Target, DNA polymerase beta-like N-terminal domain-containing protein from a Dehalococcoidia bacterium: MVSNKEIAELFDSMASLLEIKGDSIFKIRAYRRAARIIEQLPTPLEQAIKDGVNLMSIPGIGKAISNKIEEMVSTGKVATYERLKGELSPRNL

Starting antibody Fv, numbered sequentially along each chain: VH: QVQLVQSGAEVKKPGSSVKVSCKASGGSFSKDAFSWVRQAPGQGLEWMGGIILKFDIINYAQKFQGRVTITADESTSTAYMELSSLRSEDTAVYYCARNPSYRTPRNVIWGQGTMVTVSS VL: DIQMTQSPSTLSASVGDRVTITCRASRDVSNNLAWYQQKPGKAPKLLIYLADSLESGVPSRFSGSGSGTEFTLTISSLQPDDFATYYCQQGNFYRGYTFGGGTKVEIK

A model of the two together, with the target as the first chain:
Amino acid sequence: MVSNKEIAELFDSMASLLEIKGDSIFKIRAYRRAARIIEQLPTPLEQAIKDGVNLMSIPGIGKAISNKIEEMVSTGKVATYERLKGELSPRNL
Amino acid sequence: QVQLVQSGAEVKKPGSSVKVSCKASGGSFSKDAFSWVRQAPGQGLEWMGGIILKFDIINYAQKFQGRVTITADESTSTAYMELSSLRSEDTAVYYCARNPSYRTPRNVIWGQGTMVTVSS
Amino acid sequence: DIQMTQSPSTLSASVGDRVTITCRASRDVSNNLAWYQQKPGKAPKLLIYLADSLESGVPSRFSGSGSGTEFTLTISSLQPDDFATYYCQQGNFYRGYTFGGGTKVEIK
């Protein structure tokens, strides 16, 4: 079971990896904001998905963020996070 | 609140190695990023490398690649920098610092510096 | 490595003067630029982060501006405590951090 805290930590971690890489400040801010919104949600996102709730109905959650939430809930992994982590691994530096 | 205390001054011969420690107290070690920065007498600041503990990311400045090793021991809250094949131009003060650019932290903390003198 | 060219290397000024120090990056660093002050025998002190954000406890006479490749540190009215050496630093960890060569601000 994936908690809202775990999903928020994923987005915060993606923002941090983008910051380390020196990527767009707009992307970094978007992921940070998503993490804060998810942290404060009263309802578990895993349950919302099971109930068929459109995650884009949540203020501040757009299509890209919604897709990543669904990916995390369904697979336990987000390809974007794994790619960023791989790019910054000691083998690539 | 957070303090960085470095190991003491060292005098080294050319060709040897030096390992400088940086002990962090009063904070969370495992979420920090640390840099090593040196300054030769009368010269500017020079970034040697750093470690981001949360993600196990290590990088070195190209100038020091192959001679510098940066490690950390979470159990003792201590970061280390080892510089090998020392030369006289490695005489400098070596600083450890928490990296501000990683999370744009408002409270960048520097160690007191460690003087390393390399003389024949 | 991203090269940081800082100018001037030395600057003579009087108390009350407006002081401007510039820093140029060899490639776009966005706003990922910090300014440090250093006095002899002391560790550097952070003044400005993210190009224009003032660190807590730093006097408001210090300001930073710029983005991309061109950056400026300004001291609006130089005080006796401001005679020091100033460094810019770009903060791309992946490419490796780099400092500018420094600007020593001296009494005229």

All structures and binding outcomes here are computed predictions, not measurements.

## Variant 1

Heavy-chain R103Y with light-chain N92R leaves a much weaker predicted binder. R103, in CDR-H3, lay against the target's like-charged R32, while N92, in CDR-L3, grazed target I20, K21 and G22. The variant has no reliable pose, but an arginine near K21 may simply introduce another repulsion.

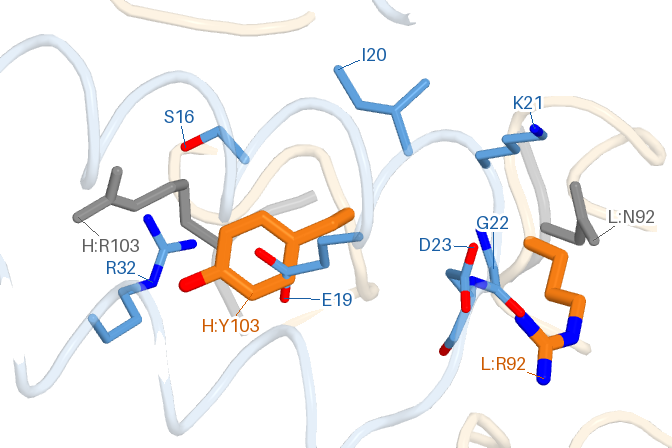
Heavy-chain R103Y and light-chain N92R overlaid on the earlier pose near target E19, K21 and R32, with old side chains gray, new ones orange and target residues blue. Only one of the repeated predictions is pictured each time, with dashes for its possible hydrogen bonds; the description keeps to bonds found in a majority of the models.

## Variant 2

Honestly, the heavy-chain S101P/R103Y mutant looks like a large improvement in predicted binding, and it becomes the running best. Position 103 trades its contact with target R32 for packing against S16, E19 and I20 and a backbone hydrogen bond to E19. P101 makes no steady contact but may stiffen the loop. Relief of charge repulsion is plausible, though neither substitution is tested alone.

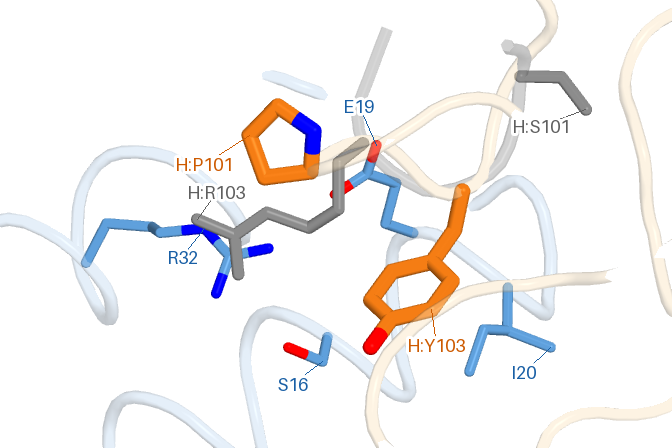
Heavy-chain S101P/R103Y near target S16, E19, I20 and R32, with the old binder overlaid on the new pose.

## Variant 3

Once heavy-chain T104V and light-chain Y94N are made, the binder is expected to grip more loosely than the running best. V104 packs against target E19, which threonine only brushed. N94 keeps tyrosine's contacts with target I20 and L88 but apparently cannot reach the E87 backbone. Heavy-chain Y103 and light-chain F93 also lose backbone hydrogen bonds.

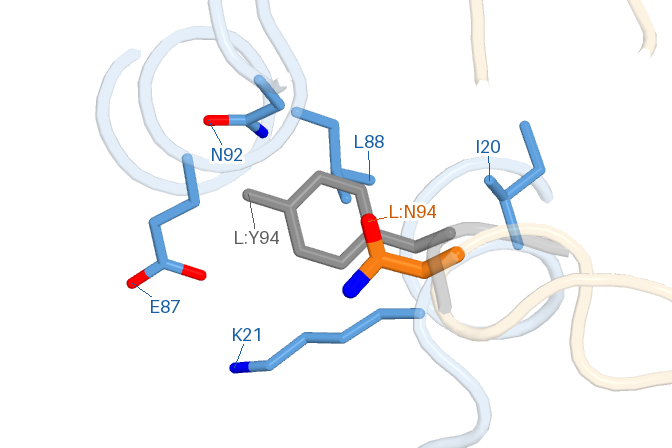
Light-chain Y94N near target I20, E87 and L88.

## Variant 4

Basically, heavy-chain F55L/Y103N pushes predicted binding sharply downward. F55, in CDR-H2, covered target S13, S16, L17 and I20, and Y103 covered an overlapping patch. No convincing pose remains, perhaps because two broad rings leave the same helix face together.

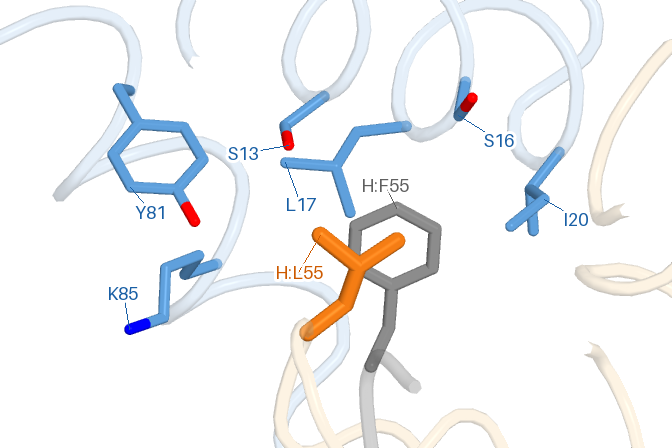
Heavy-chain F55L near target S13, S16, L17 and I20.

## Variant 5

Light-chain F93L/Y94P leaves a far weaker binder in the model, with no dependable pose. Both original residues formed backbone hydrogen bonds with target I20, and their rings lay against I20 and L88, respectively. Proline has no amide hydrogen to donate and restricts the backbone, so it probably suits this segment poorly.

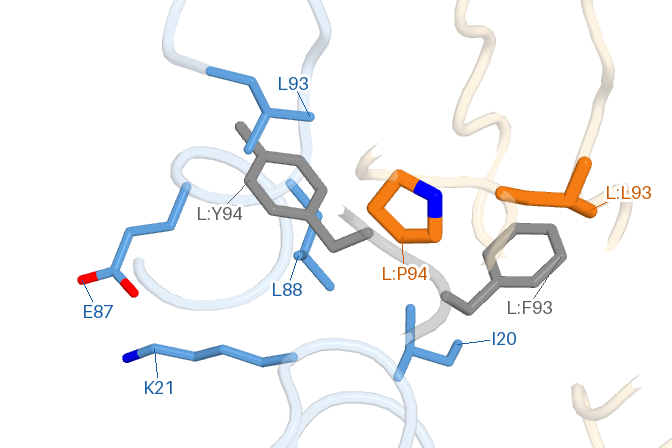
Light-chain F93L/Y94P near target I20, E87 and L88.

## Variant 6

The heavy-chain Y103S, light-chain R95K mutant looks like a big step backward in predicted binding. R95 had no steady target contact and lysine keeps its charge, so suspicion falls on losing Y103's packing against target S16, E19 and I20. Without a trustworthy pose, that remains an inference.

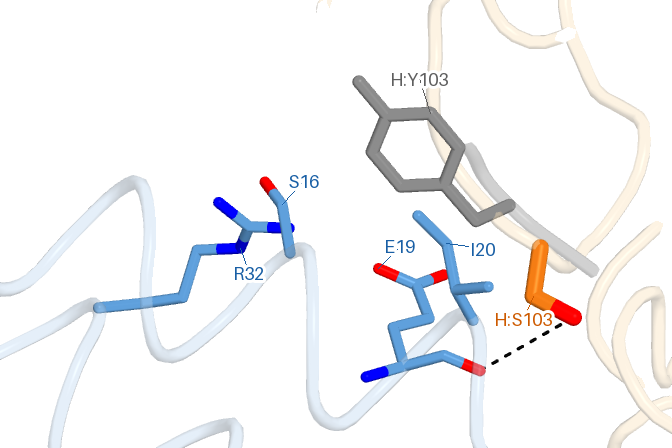
Heavy-chain Y103S near target S16, E19 and I20.

## Variant 7

With heavy-chain Y102H/Y103S, the modelled grip is much looser than that of the running best. H102 skims target E19, as tyrosine did, and also R32. S103 keeps only a glancing contact with E19, and heavy-chain I57 comes off target I20. Nothing appears to replace the lost packing and hydrogen bond.

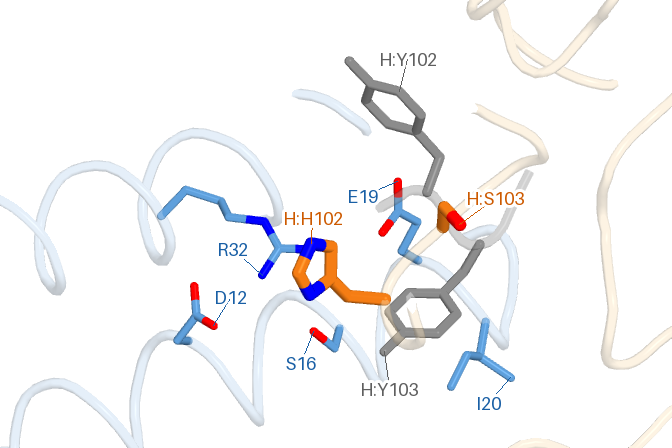
Heavy-chain Y102H/Y103S near target S16, E19, I20 and R32.

## Variant 8

Heavy-chain Y103L/T104Y drives predicted binding steeply downward. It removes the ring lying on target S16, E19 and I20 and puts one where threonine only grazed E19. The pose is uncertain, but an aromatic evidently cannot be shifted along this loop at will.

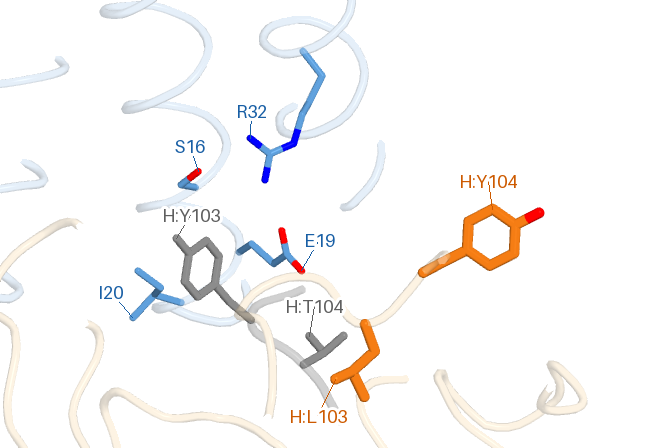
Heavy-chain Y103L/T104Y overlaid on the earlier pose near target S16, E19 and I20.

## Variant 9

Heavy-chain Y103R/T104P leaves a much poorer predicted binder that finds no settled pose. Arginine gives up tyrosine's contacts and restores the charge that originally sat near target R32. Proline, meanwhile, may constrain the loop awkwardly beside target E19.

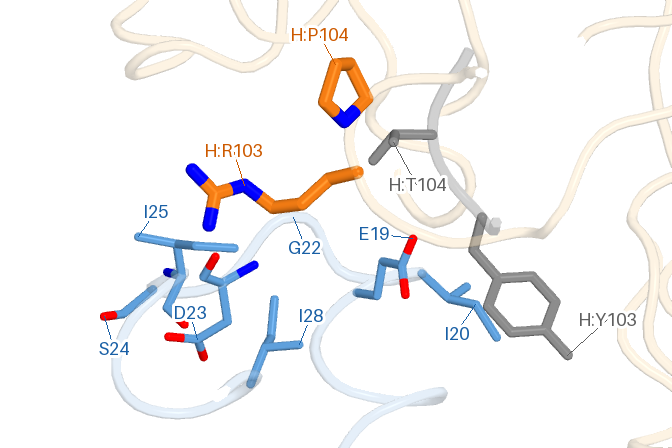
Heavy-chain Y103R/T104P overlaid on the earlier pose near target E19, I20 and G22.

## Variant 10

The heavy-chain D56S, light-chain Y94N mutant looks like a step backward in the prediction. S56 brushes target P90, where aspartate had no steady contact. N94 packs against target I20 and L88, but the hydrogen bond to E87 disappears again, as does light-chain F93's backbone bond to I20. The repetition points toward Y94N.

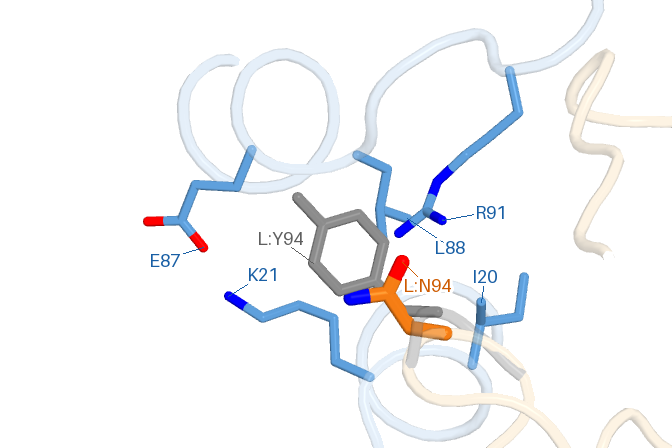
Light-chain Y94N near target I20, E87 and L88.

## Variant 11

Once heavy-chain K31R and light-chain Y94M are made, the binder should, by the model, hold more loosely than the running best. R31, in CDR-H1, brings positive charge near target R32, where lysine made no steady contact. M94 packs against target I20, K21 and L88, yet the same two hydrogen bonds are lost as in variant 10. Extra packing seems not to offset these costs.

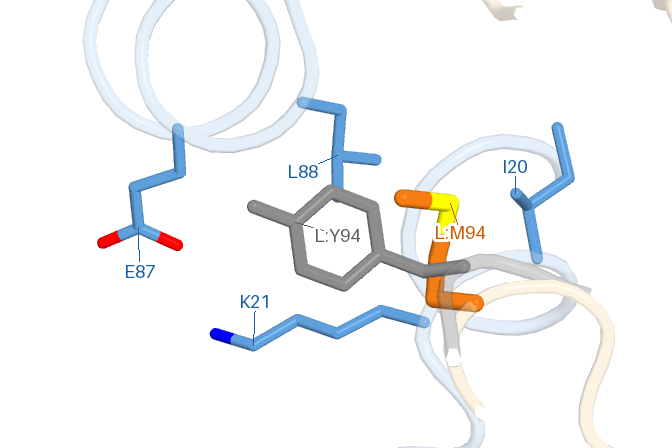
Light-chain Y94M near target I20, K21, E87 and L88.

## Variant 12

Basically, heavy-chain K54Y/Y102N sends predicted binding far downward, leaving no credible pose. K54 only grazed target S13, and Y102 only grazed E19, so the old contacts do not explain a loss this large.

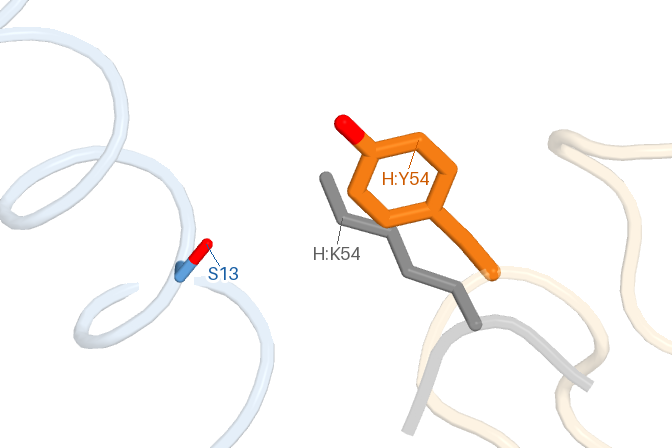
Heavy-chain K54Y overlaid on the earlier pose near target S13.

## Variant 13

Heavy-chain F55V with light-chain Y94M leaves a far weaker predicted binder, which cannot be placed reliably. Y94M gives up the hydroxyl that reached target E87, but variant 11 carried it with a milder loss. That implicates V55, probably too small to span target S13, S16, L17 and I20.

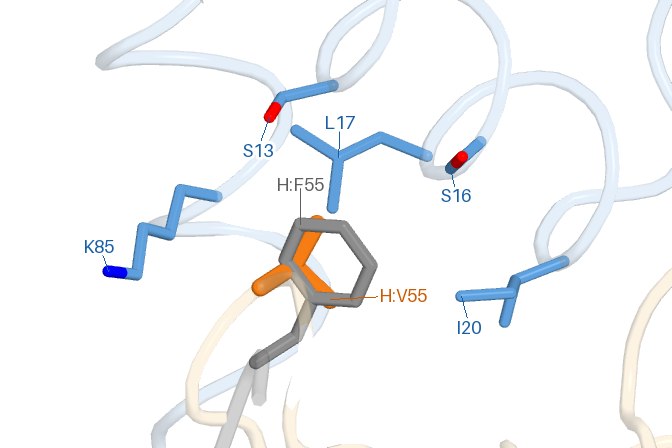
Heavy-chain F55V near target S13, S16, L17 and I20.

## Variant 14

Honestly, the heavy-chain Y103G, light-chain N92I mutant looks like a major improvement in predicted binding, and it becomes the running best. G103 only skims target S16, E19 and I20, and heavy-chain I57 leaves I20. However, heavy-chain Y102 gains a backbone hydrogen bond to target R32, and heavy-chain T104 now bonds to E19 through both backbone and side chain. I92 swaps asparagine's hydrogen bond to the target K21 backbone for packing against G22.

Glycine may permit a loop conformation unavailable to the other replacements at 103, making the ring dispensable. The two substitutions arrive together, though, so neither can claim the gain.

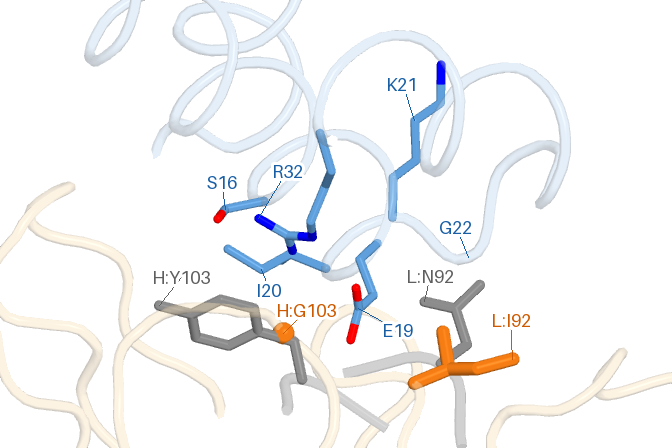
Heavy-chain Y103G and light-chain N92I near target E19, I20, G22 and R32.

## Variant 15

With heavy-chain D56F/Y102K, the predicted grip is far looser than that of the running best. F56 gains a backbone hydrogen bond to the target's N92, where aspartate only brushed P90. K102 abandons tyrosine's packing and hydrogen bond with target R32 and lies against E19, while heavy-chain T104 loses its hold on E19. Lysine may be repelled by R32 and displace its neighbor.

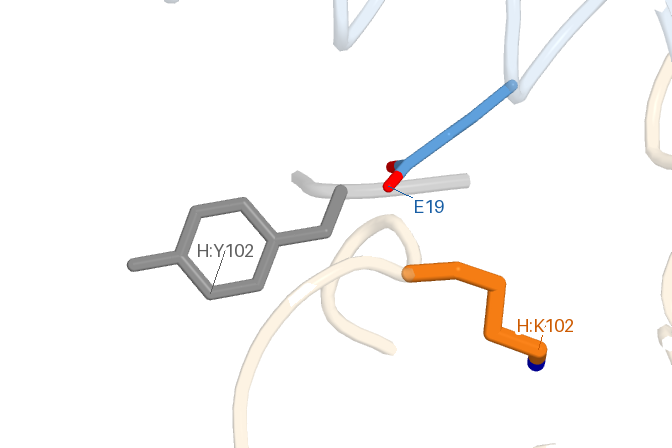
Heavy-chain Y102K near target E19, with the old binder overlaid on the new pose.

## Variant 16

Heavy-chain D56T with light-chain F93L pushes computed binding sharply downward, with no reliable pose. D56 barely reached target P90, whereas F93 packed against I20. Both variants carrying F93L fare badly, suggesting that the ring matters, although each has a second substitution.

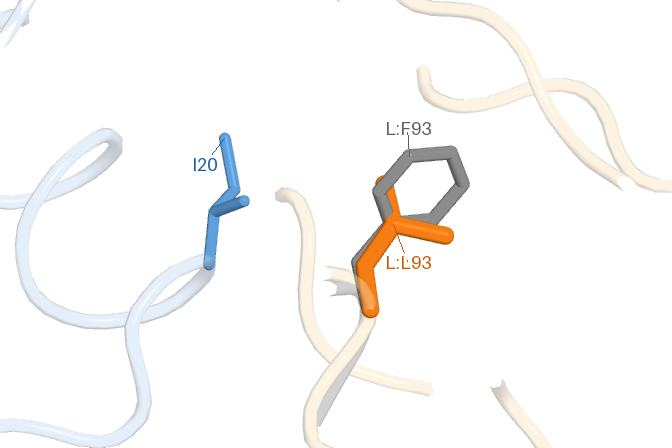
Light-chain F93L near target I20.

## What the target wants

The best design overall is variant 14, which differs from the start by heavy-chain S101P/R103G and light-chain N92I: VH: QVQLVQSGAEVKKPGSSVKVSCKASGGSFSKDAFSWVRQAPGQGLEWMGGIILKFDIINYAQKFQGRVTITADESTSTAYMELSSLRSEDTAVYYCARNPPYGTPRNVIWGQGTMVTVSS VL: DIQMTQSPSTLSASVGDRVTITCRASRDVSNNLAWYQQKPGKAPKLLIYLADSLESGVPSRFSGSGSGTEFTLTISSLQPDDFATYYCQQGIFYRGYTFGGGTKVEIK

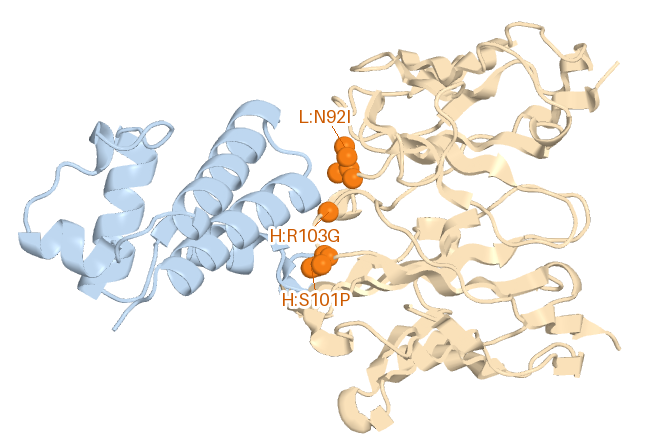
The final complex, with the target pale blue, the binder pale orange and side chains that differ from the start as orange spheres.

The predictions favor a hydrophobic cluster around target I20, built from heavy-chain I52 and F55 and light-chain F93. Light-chain Y94 adds a backbone hydrogen bond to I20 and packs against target L88, alongside heavy-chain I57. Aromatics seem preferred at heavy-chain 55 and light-chain 93 and 94, since every variant replacing one is predicted to bind more weakly.

Beside that cluster, the favored design is polar. Heavy-chain T104 hydrogen-bonds to target E19, heavy-chain R106 and K54 form salt bridges with E19 and E9, respectively, and heavy-chain Y102 holds target R32. Glycine at heavy-chain 103, in a loop carrying P101, does best when paired with light-chain I92 against target G22.

The predictions discourage proline at light-chain 94 or heavy-chain 104, and added positive charge near target R32 or K21, although heavy-chain R106 is tolerated near R32 while paired with E19. All of these preferences rest on paired substitutions, so the recurring patterns deserve the most weight.